A tryptophan, the only one in its chain, lies at one end of a largely helical site that also offers leucines, isoleucines and several charged side chains. The site belongs to the flagellar secretion chaperone FliS from a candidate division Zixibacteria bacterium, and we approach it with a 63-residue minibinder. Every structure and every outcome here is computed, not measured.

The target: MNNHLRTYQQMHISGLNQKELIVILYSGALRFIEEGRVLILKKDVPGTHEKLSKARNIFIHLLSTLDMETGGEFAIKLSSLYAYFIEKITMANATKNVEELDEIVPFIKDIKEAWEKIDINGEDIPDSKKMSRMEPVQVFSAEA

The starting binder: NFFLNLKMSPELAEKLAQALQNYDEKYDEFEETEDEEEKEEAEKEADEAFDELIDVVLEVFSQ

Predicted structure:
């Protein structure tokens, strides 16, 4: 058995698994969106469909696994954002319009950065107010 | 969801660890390859490993 394999199992089972897995899915969605964007510009219709479908499927899964009871207001807002991302990816694929993708990418990046930094259990790791006096308007984008 | 205390089955955890390691290895090979033809092939292998990693992560979320 590889030492690296055992290390991954021990590290990822113990406590950060959920946040790290969510971040991986966001990275995947961003990568598939960028690949789909390039393929739109190359007019590769089948390739566009393949990559954008993979990106959309990630958000469909994320949406379907939200726990609305324990997540409260955050789960409601996040479900609306995931539905919005799914709609825009669908439209980008249907119209071959990269602007639909370019519109959502910054939001996806901001949320990914927030996940990388914020514990999903409420108070979390308050550190001089995260982002050091950051205005709420930039909370997700500034939490990198 | 966000508050899972559940541990993955040992089998799924191993599957995830293997997918992570495989992607790391394929990405490193892609980064280290300088020959353009070999780099294109290494890129395809890294892309496949990434796709498989995403599938395994989605399987964890489907528990």
């Amino acid at each position: 058995m590889n030492n690296h394999l055992r290390t991954y199992q021990q590290m990822h089972i113990s406590g950060l698994n959920q946040k790290e897995l969510i971040v991986i899915l966001y990275s995947g969605a961003l990568r598939f969106i960028e690949e789909g964007r390039v393929l739109i510009l190359k007019k590769d219709v089948p390739g566009t469909h393949e990559k954008l479908s993979k990106a959309r499927n990630i958000f469909i899964h994320l949406l379907s696994t939200l726990d609305m009871e324990t997540g409260g207001e955050f789960a409601i807002k996040l479900s609306s954002l995931y539905a919005y991302f799914i709609e825009k990816i669908t439209m980008a694929n249907a119209t071959k319009n990269v602007e639909e993708l370019d519109e959502i990418v910054p939001f996806i990046k901001d949320i990914k950065e927030a996940w990388e930094k914020i514990d999903i259990n409420g108070e979390d790791i308050p550190d001089s107010k995260k982002m050091s006096r950051m205005e709420p308007v930039q909370v997700f984008s500034a939490e990198a | 969801n966000f508050f899972l205390n559940l541990k993955m089955s040992p089998e799924l955890a191993e599957k995830l660890a293997q997918a992570l390691q495989n992607y790391d290895e394929k990405y490193d090979e892609f980064e280290e390859t300088e020959d353009e033809e070999e780099k294109e092939e290494a890129e395809k292998e890294a892309d496949e490993a990434f796709d498989e990693l995403i599938d395994v992560v989605l399987e964890v979320f489907s528990q």

At the outset, the binder's second helix lays Ile54, Val57, Leu58 and Phe61 against a greasy patch around the target's Leu25. Binder Asp47 pairs with target Arg31, while Phe2, in the binder's opening loop, reaches that tryptophan, Trp115. Each round mutates the best binder design so far and is judged against it.

Problem: Where does a variant carrying Phe2Leu and Ser9Thr stand relative to the starting design?

Solution: Ahead in predicted binding, so both mutations are carried forward. In the binder's loop, Phe2 rests on target Ile22 and Trp115. Leucine keeps Trp115, trades Ile22 for Gln18 and Lys19, and hydrogen-bonds to Gln18 through the backbone. Binder Phe3 also gains target Gly71. Position 9 has no lasting contact either way, but the mutations arrive together, so neither can claim the credit.

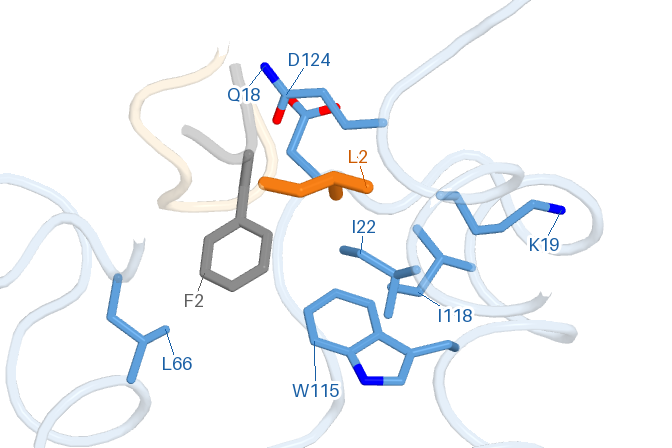
Phe2Leu near target Gln18, Lys19, Ile22 and Trp115, with the old side chain gray, the new one orange and target residues blue. Each close-up shows one of several predicted models, with close polar atoms joined by dashes; a bond that most other predictions lack is treated as absent in the text.

Problem: Is the Ala17Pro variant a poorer binder than the best design so far?

Solution: No, it is predicted to be equivalent, and alanine stays. This first-helix alanine has no steady partner, and proline only grazes target His12 and Ile13. Proline often disturbs helices, yet no cost shows here.

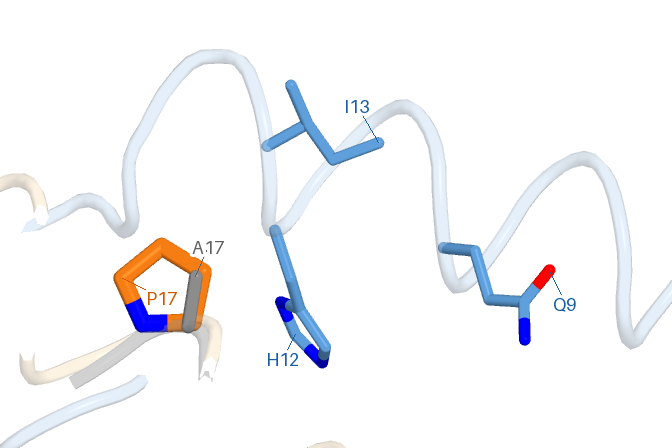
Ala17Pro beside target Gln9, His12 and Ile13.

Problem: If we introduce Glu25Asp, does binding go down?

Solution: No, computed binding holds steady, and we keep glutamate. Neither acid engages the target from this spot in the first helix, so shortening the side chain presumably has little to disturb.

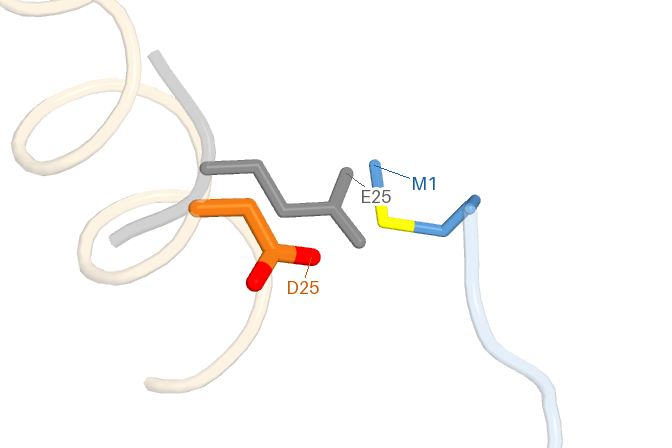
Glu25Asp with target Met1.

Problem: Does Glu25Val strengthen binding?

Solution: No, modelled binding stays about the same, and glutamate again remains. Valine finds no partner either, although binder Leu20 now touches target Leu16. Charge seems to matter little at position 25.

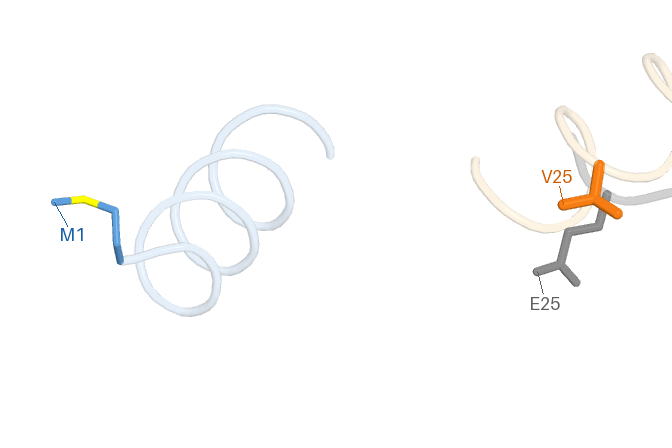
Glu25Val with target Met1.

Problem: Does Phe3Leu weaken or strengthen the association?

Solution: It weakens the predicted association and is dropped. The loop's Phe3 lies against target Thr70, Gly71 and Phe74, with a backbone hydrogen bond to Asp67. Leucine goes instead to target Leu66 and Trp115, the binder shifts, and its Asn5 loses target Thr65 and Asp67. A flat aromatic ring may suit this position better than a smaller, branched side chain.

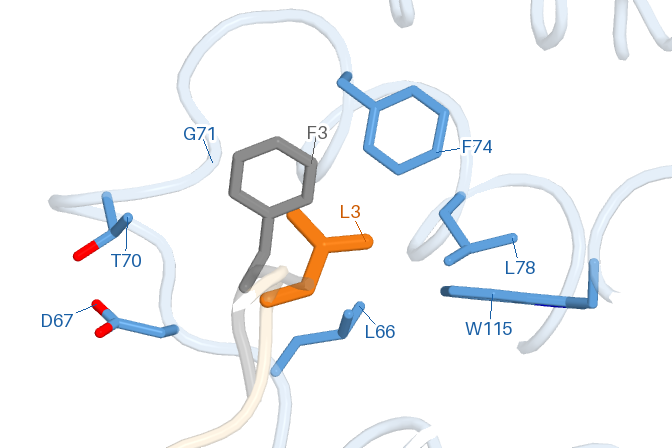
Phe3Leu among target Leu66, Asp67, Thr70, Gly71, Phe74 and Trp115.

Problem: Where does Phe61Tyr stand relative to the best design so far?

Solution: Far behind in predicted binding, so phenylalanine stays. Near the end of the second helix, Phe61 nestles among target Leu21, Leu25, His61, Leu62 and Thr65. Tyrosine picks up Ile22 but loses Leu21, His61 and a backbone hydrogen bond to Thr65. The binder moves, and its Leu2 leaves target Gln18 and Lys19. The likely trouble is the hydroxyl, which needs room and a polar partner in a mostly greasy pocket.

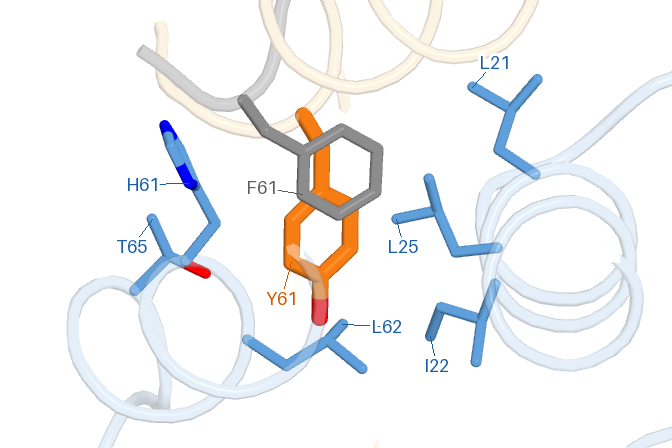
Phe61Tyr among target Leu21, Ile22, Leu25, His61, Leu62 and Thr65.

Problem: Is the Leu20His variant a poorer binder?

Solution: No, it is predicted to be a better one, and it becomes the best design so far. Leu20, in the first helix, only brushes target Ile24. Histidine sits against target His4 and hydrogen-bonds to Tyr8. Binder Met8 also gains target Met11 and His12, though binder Leu53 loses Ile24. A ring that both packs and hydrogen-bonds appears to help recruit the target's N-terminal helix.

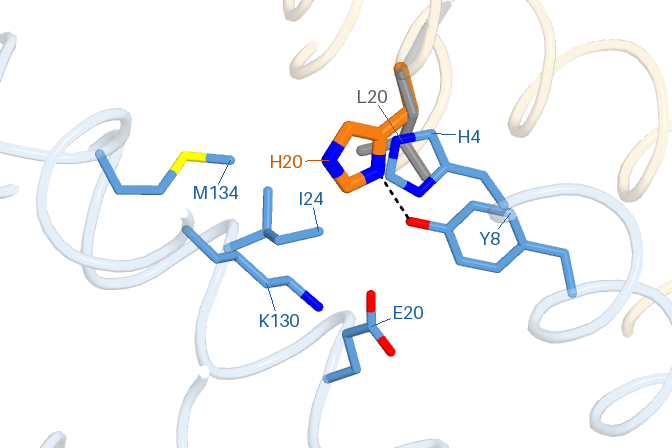
Leu20His near target His4, Tyr8, Glu20 and Ile24, with the old binder overlaid on the new pose.

Problem: If we introduce Leu16Trp, does binding go down?

Solution: Yes, computed binding drops, so leucine stays. In the first helix, Leu16 leans on target Tyr8, whereas tryptophan lies against Glu20 and Leu21. Binder His20 gains a hydrogen bond to target Glu20 and Leu53 regains Ile24, but binder Met8 lets go of target Met11 and His12. The double ring may be too bulky here, though the contacts alone do not establish that.

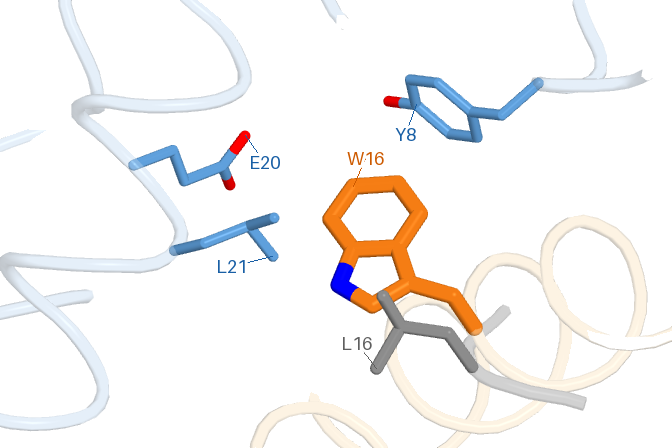
Leu16Trp beside target Tyr8, Glu20 and Leu21.

Problem: Does Asn5Thr strengthen binding?

Solution: No, predicted binding is about the same, and asparagine is retained. The loop's Asn5 touches target Asp67 and shares a backbone hydrogen bond with Thr65. Threonine holds neither, so these contacts seem dispensable.

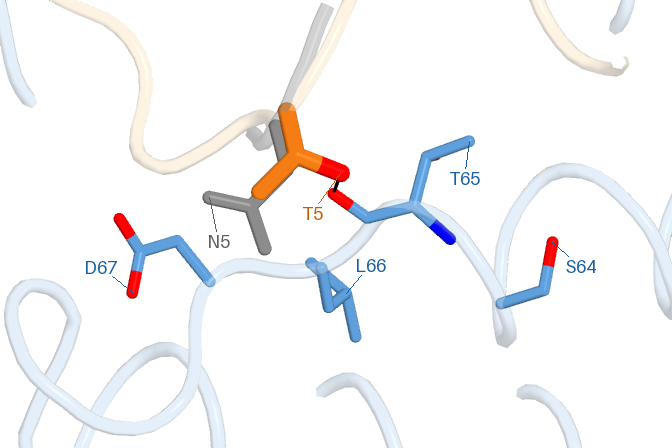
Asn5Thr beside target Ser64, Thr65, Leu66 and Asp67.

Problem: Does Tyr27His weaken or strengthen the association?

Solution: Neither, by prediction, and we keep tyrosine. This first-helix ring rests on Arg133 in the target's tail, while histidine has no steady partner. Elsewhere, binder His20 gains a hydrogen bond to target His4, and binder Asp51 loses its salt bridge to target Lys54. The tail contact may be worth little, or the changes may cancel.

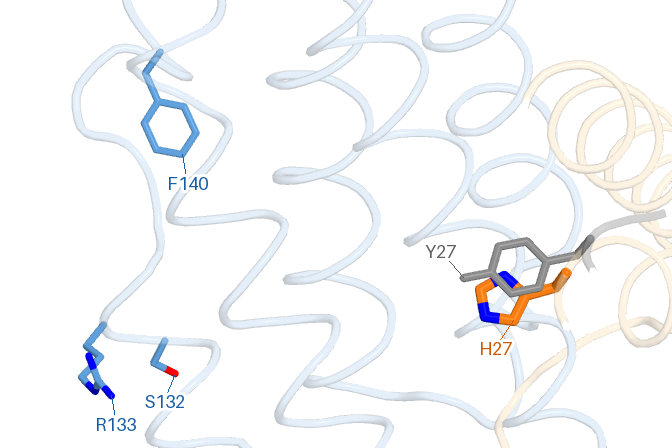
Tyr27His near target Ser132, Arg133 and Phe140.

Problem: Where does Leu16Tyr stand relative to the best design so far?

Solution: Level in modelled binding, so leucine remains. Tyrosine leaves target Tyr8, lies on Leu21 and Ile24, and hydrogen-bonds to Glu20. Binder Met8 loses the same partners as it does with tryptophan, so that loss alone cannot explain the earlier drop. Perhaps tyrosine's smaller ring and its own hydrogen bond make up the difference.

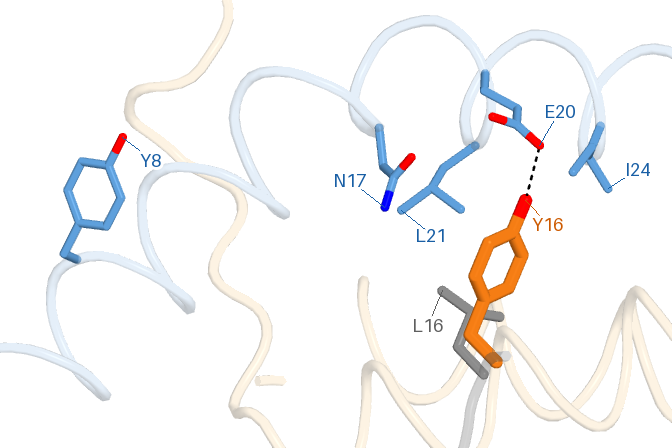
Leu16Tyr among target Tyr8, Glu20, Leu21 and Ile24.

Problem: Is a variant with Gln18Met and Ile54Val a poorer binder?

Solution: No, it is predicted to be equivalent, and neither mutation is kept. In the first helix, Gln18 skims target Asn2, and methionine has no lasting contact. In the second, Ile54 presses on target Ile24, Leu25, Phe32 and Ile58, while the shorter valine makes only light contact with that patch. Binder Tyr23, Glu43 and Asp47 pick up the target's tail, and binder Met8 loses its partners. We cannot separate the two mutations' effects.

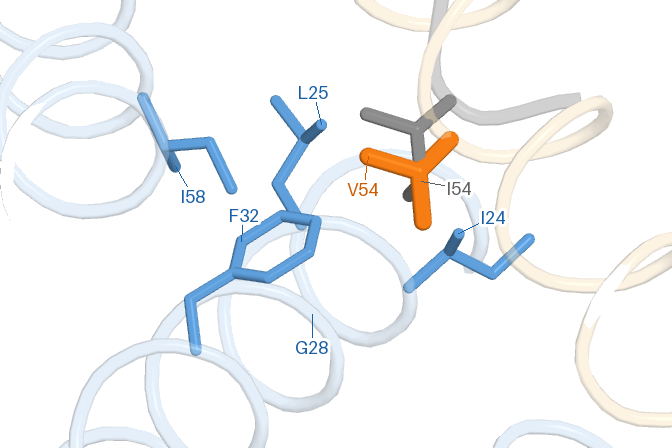
Ile54Val facing target Ile24, Leu25, Gly28, Phe32 and Ile58.

Problem: If we introduce Phe50Met, does binding go down?

Solution: No, computed binding holds steady, and the mutation is set aside. From the second helix, Phe50 covers target Gly28 and Arg31, while methionine just reaches Ile24 and Arg31. The salt bridges from binder Asp47 to target Arg31 and from binder Asp51 to target Lys54 lapse, though binder Phe3 and Leu53 gain packing. The ring appears inessential.

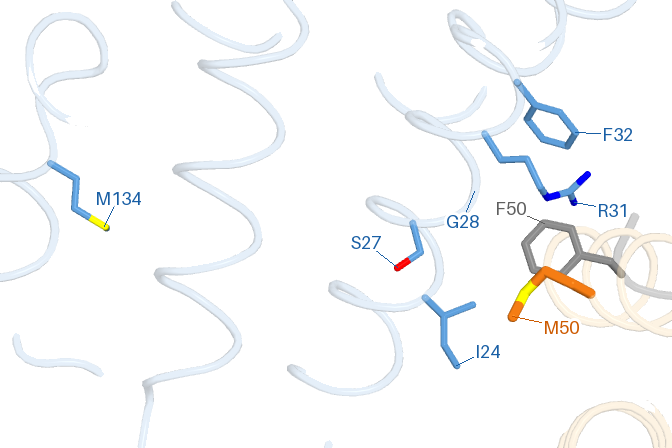
Phe50Met near target Ile24, Gly28, Arg31 and Phe32.

Problem: Does Phe3Tyr strengthen binding?

Solution: No, predicted binding stays about the same, so phenylalanine remains. Tyrosine gives up target Thr70, Gly71 and Phe74 and keeps only a faint touch on Asp67. The contacts do not explain why this is tolerated when leucine is not, although tyrosine does preserve an aromatic ring.

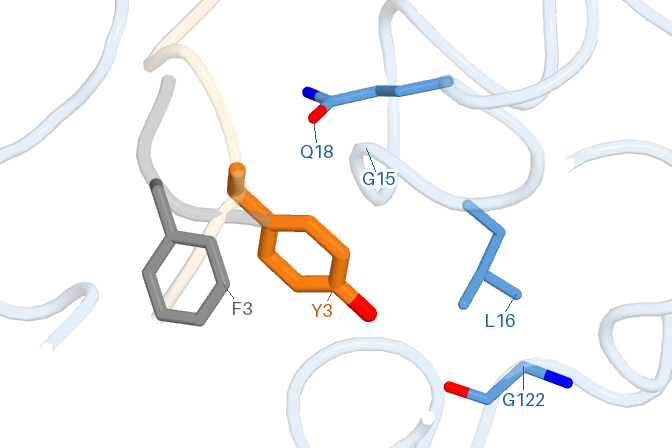
Phe3Tyr with target Gly15, Leu16, Gln18 and Gly122, the old binder overlaid on the new pose.

Problem: Does Leu58Tyr weaken or strengthen the association?

Solution: It greatly weakens the predicted association and is discarded. Leu58, in the second helix, fits against target Leu25, Ile58 and His61, and tyrosine loses Ile58. The binder's loop also rearranges, with Leu2 moving from target Gln18 and Lys19 to Leu66 and Asp67. A long, rigid ring with a polar tip probably cannot fit where leucine does.

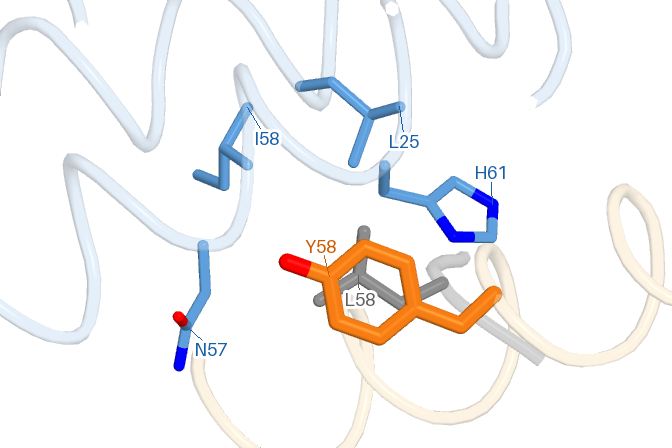
Leu58Tyr against target Leu25, Asn57, Ile58 and His61.

Problem: Where does Phe50Glu stand relative to the best design so far?

Solution: Ahead in predicted binding, and we carry it forward. Where phenylalanine simply lies over target Gly28 and Arg31, glutamate forms a salt bridge with Arg31. Binder Leu53 regains target Ile24, while binder Asp51 loses Lys54 and binder Ile54 loses Ile24 and Leu25. Since uncharged methionine brings no gain here, pairing with the arginine's positive charge is the likely benefit.

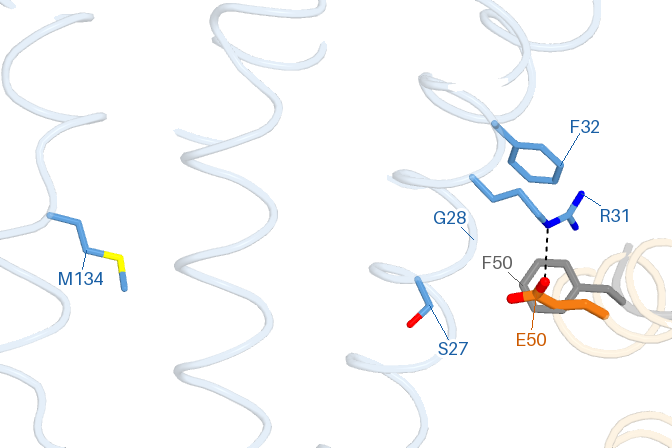
Phe50Glu beside target Ser27, Gly28, Arg31 and Phe32.

Problem: Is the Thr9Ser variant a poorer binder?

Solution: No, its modelled binding is equivalent, and threonine stays. Both small loop residues merely graze target His12. This reversal suggests that Phe2Leu supplies the first round's gain, though the design has changed since then.

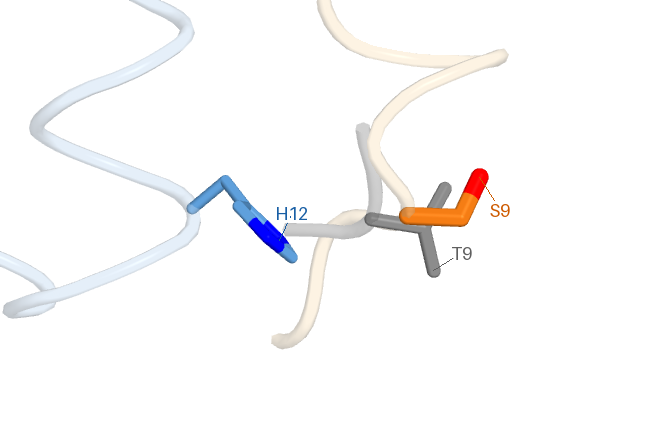
Thr9Ser beside target His12.

Problem: If we introduce Asn5Arg, does binding go down?

Solution: No, computed binding holds steady, and asparagine is kept. Arginine preserves the contacts with target Thr65 and Asp67 and adds a hydrogen bond to the Ser64 backbone. Binder Leu4 and Phe61 also gain contact with Thr65. Adding contacts at position 5 seems to matter as little as removing them.

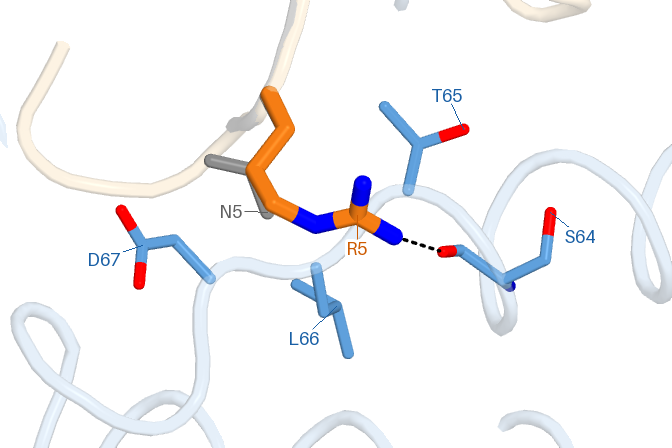
Asn5Arg beside target Ser64, Thr65, Leu66 and Asp67.

Problem: Do Phe3Tyr and Asp47Asn together strengthen binding?

Solution: No, predicted binding stays about the same, and neither is adopted. Tyrosine leaves the target's Asp67, Thr70, Gly71, Phe74 and Ile125 for Ile22, Leu62, Thr65, Leu66 and Trp115, and hydrogen-bonds to Tyr82. In the second helix, Asn47 still touches target Arg31, but sheds both the salt bridge and a like-charge encounter with target Glu35. Those effects may offset each other, though the paired mutations leave that open.

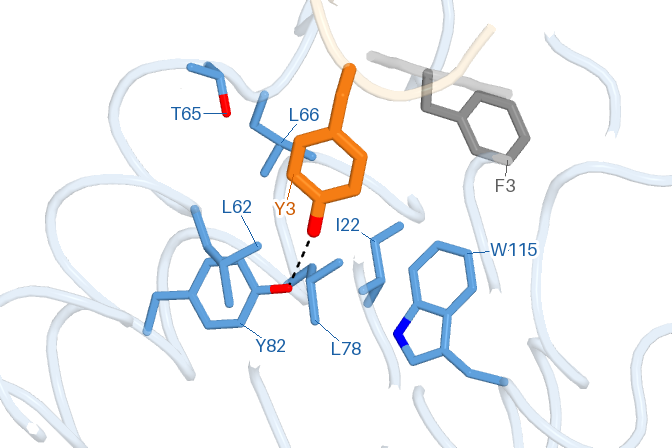
Phe3Tyr among target Ile22, Leu62, Leu66, Tyr82 and Trp115, with the old binder overlaid on the new pose.

The best design overall carries Phe2Leu, Ser9Thr, Leu20His and Phe50Glu. It is predicted to bind far better than the start, through a confidently modelled interface.

Its sequence: NLFLNLKMTPELAEKLAQAHQNYDEKYDEFEETEDEEEKEEAEKEADEAEDELIDVVLEVFSQ

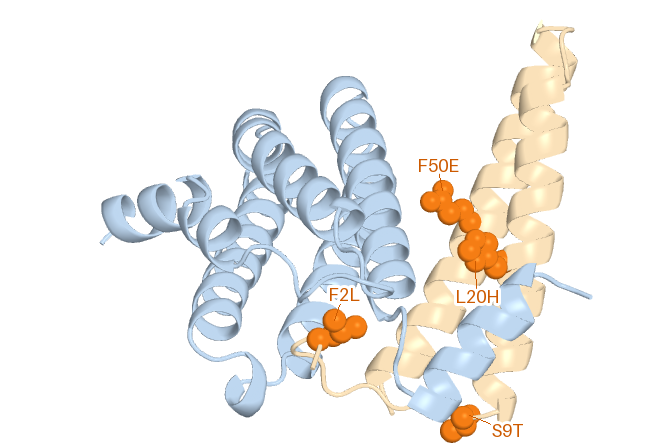
The final complex, with the target pale blue, the binder pale orange and the side chains that differ from the start as orange spheres.

So what does this target want? The predictions favor a closely fitted hydrophobic core, with binder Leu58 and Phe61, flanked by Ile54 and Val57, covering the patch around target Leu25, Ile58 and Leu62. At its edges they favor polar partners: glutamate at binder position 50, joining Asp47 and Asp51 around target Arg31, and histidine at position 20 for target His4 and Tyr8. In the binder's loop they favor an aromatic ring at position 3 and probably leucine at position 2. Binder positions 5, 9, 17, 25 and 27 tolerate the substitutions tried.

The predictions argue against leucine at binder position 3, tryptophan at position 16 and, above all, tyrosine at position 58 or 61, where the core appears to need compact leucine and a ring without a hydroxyl.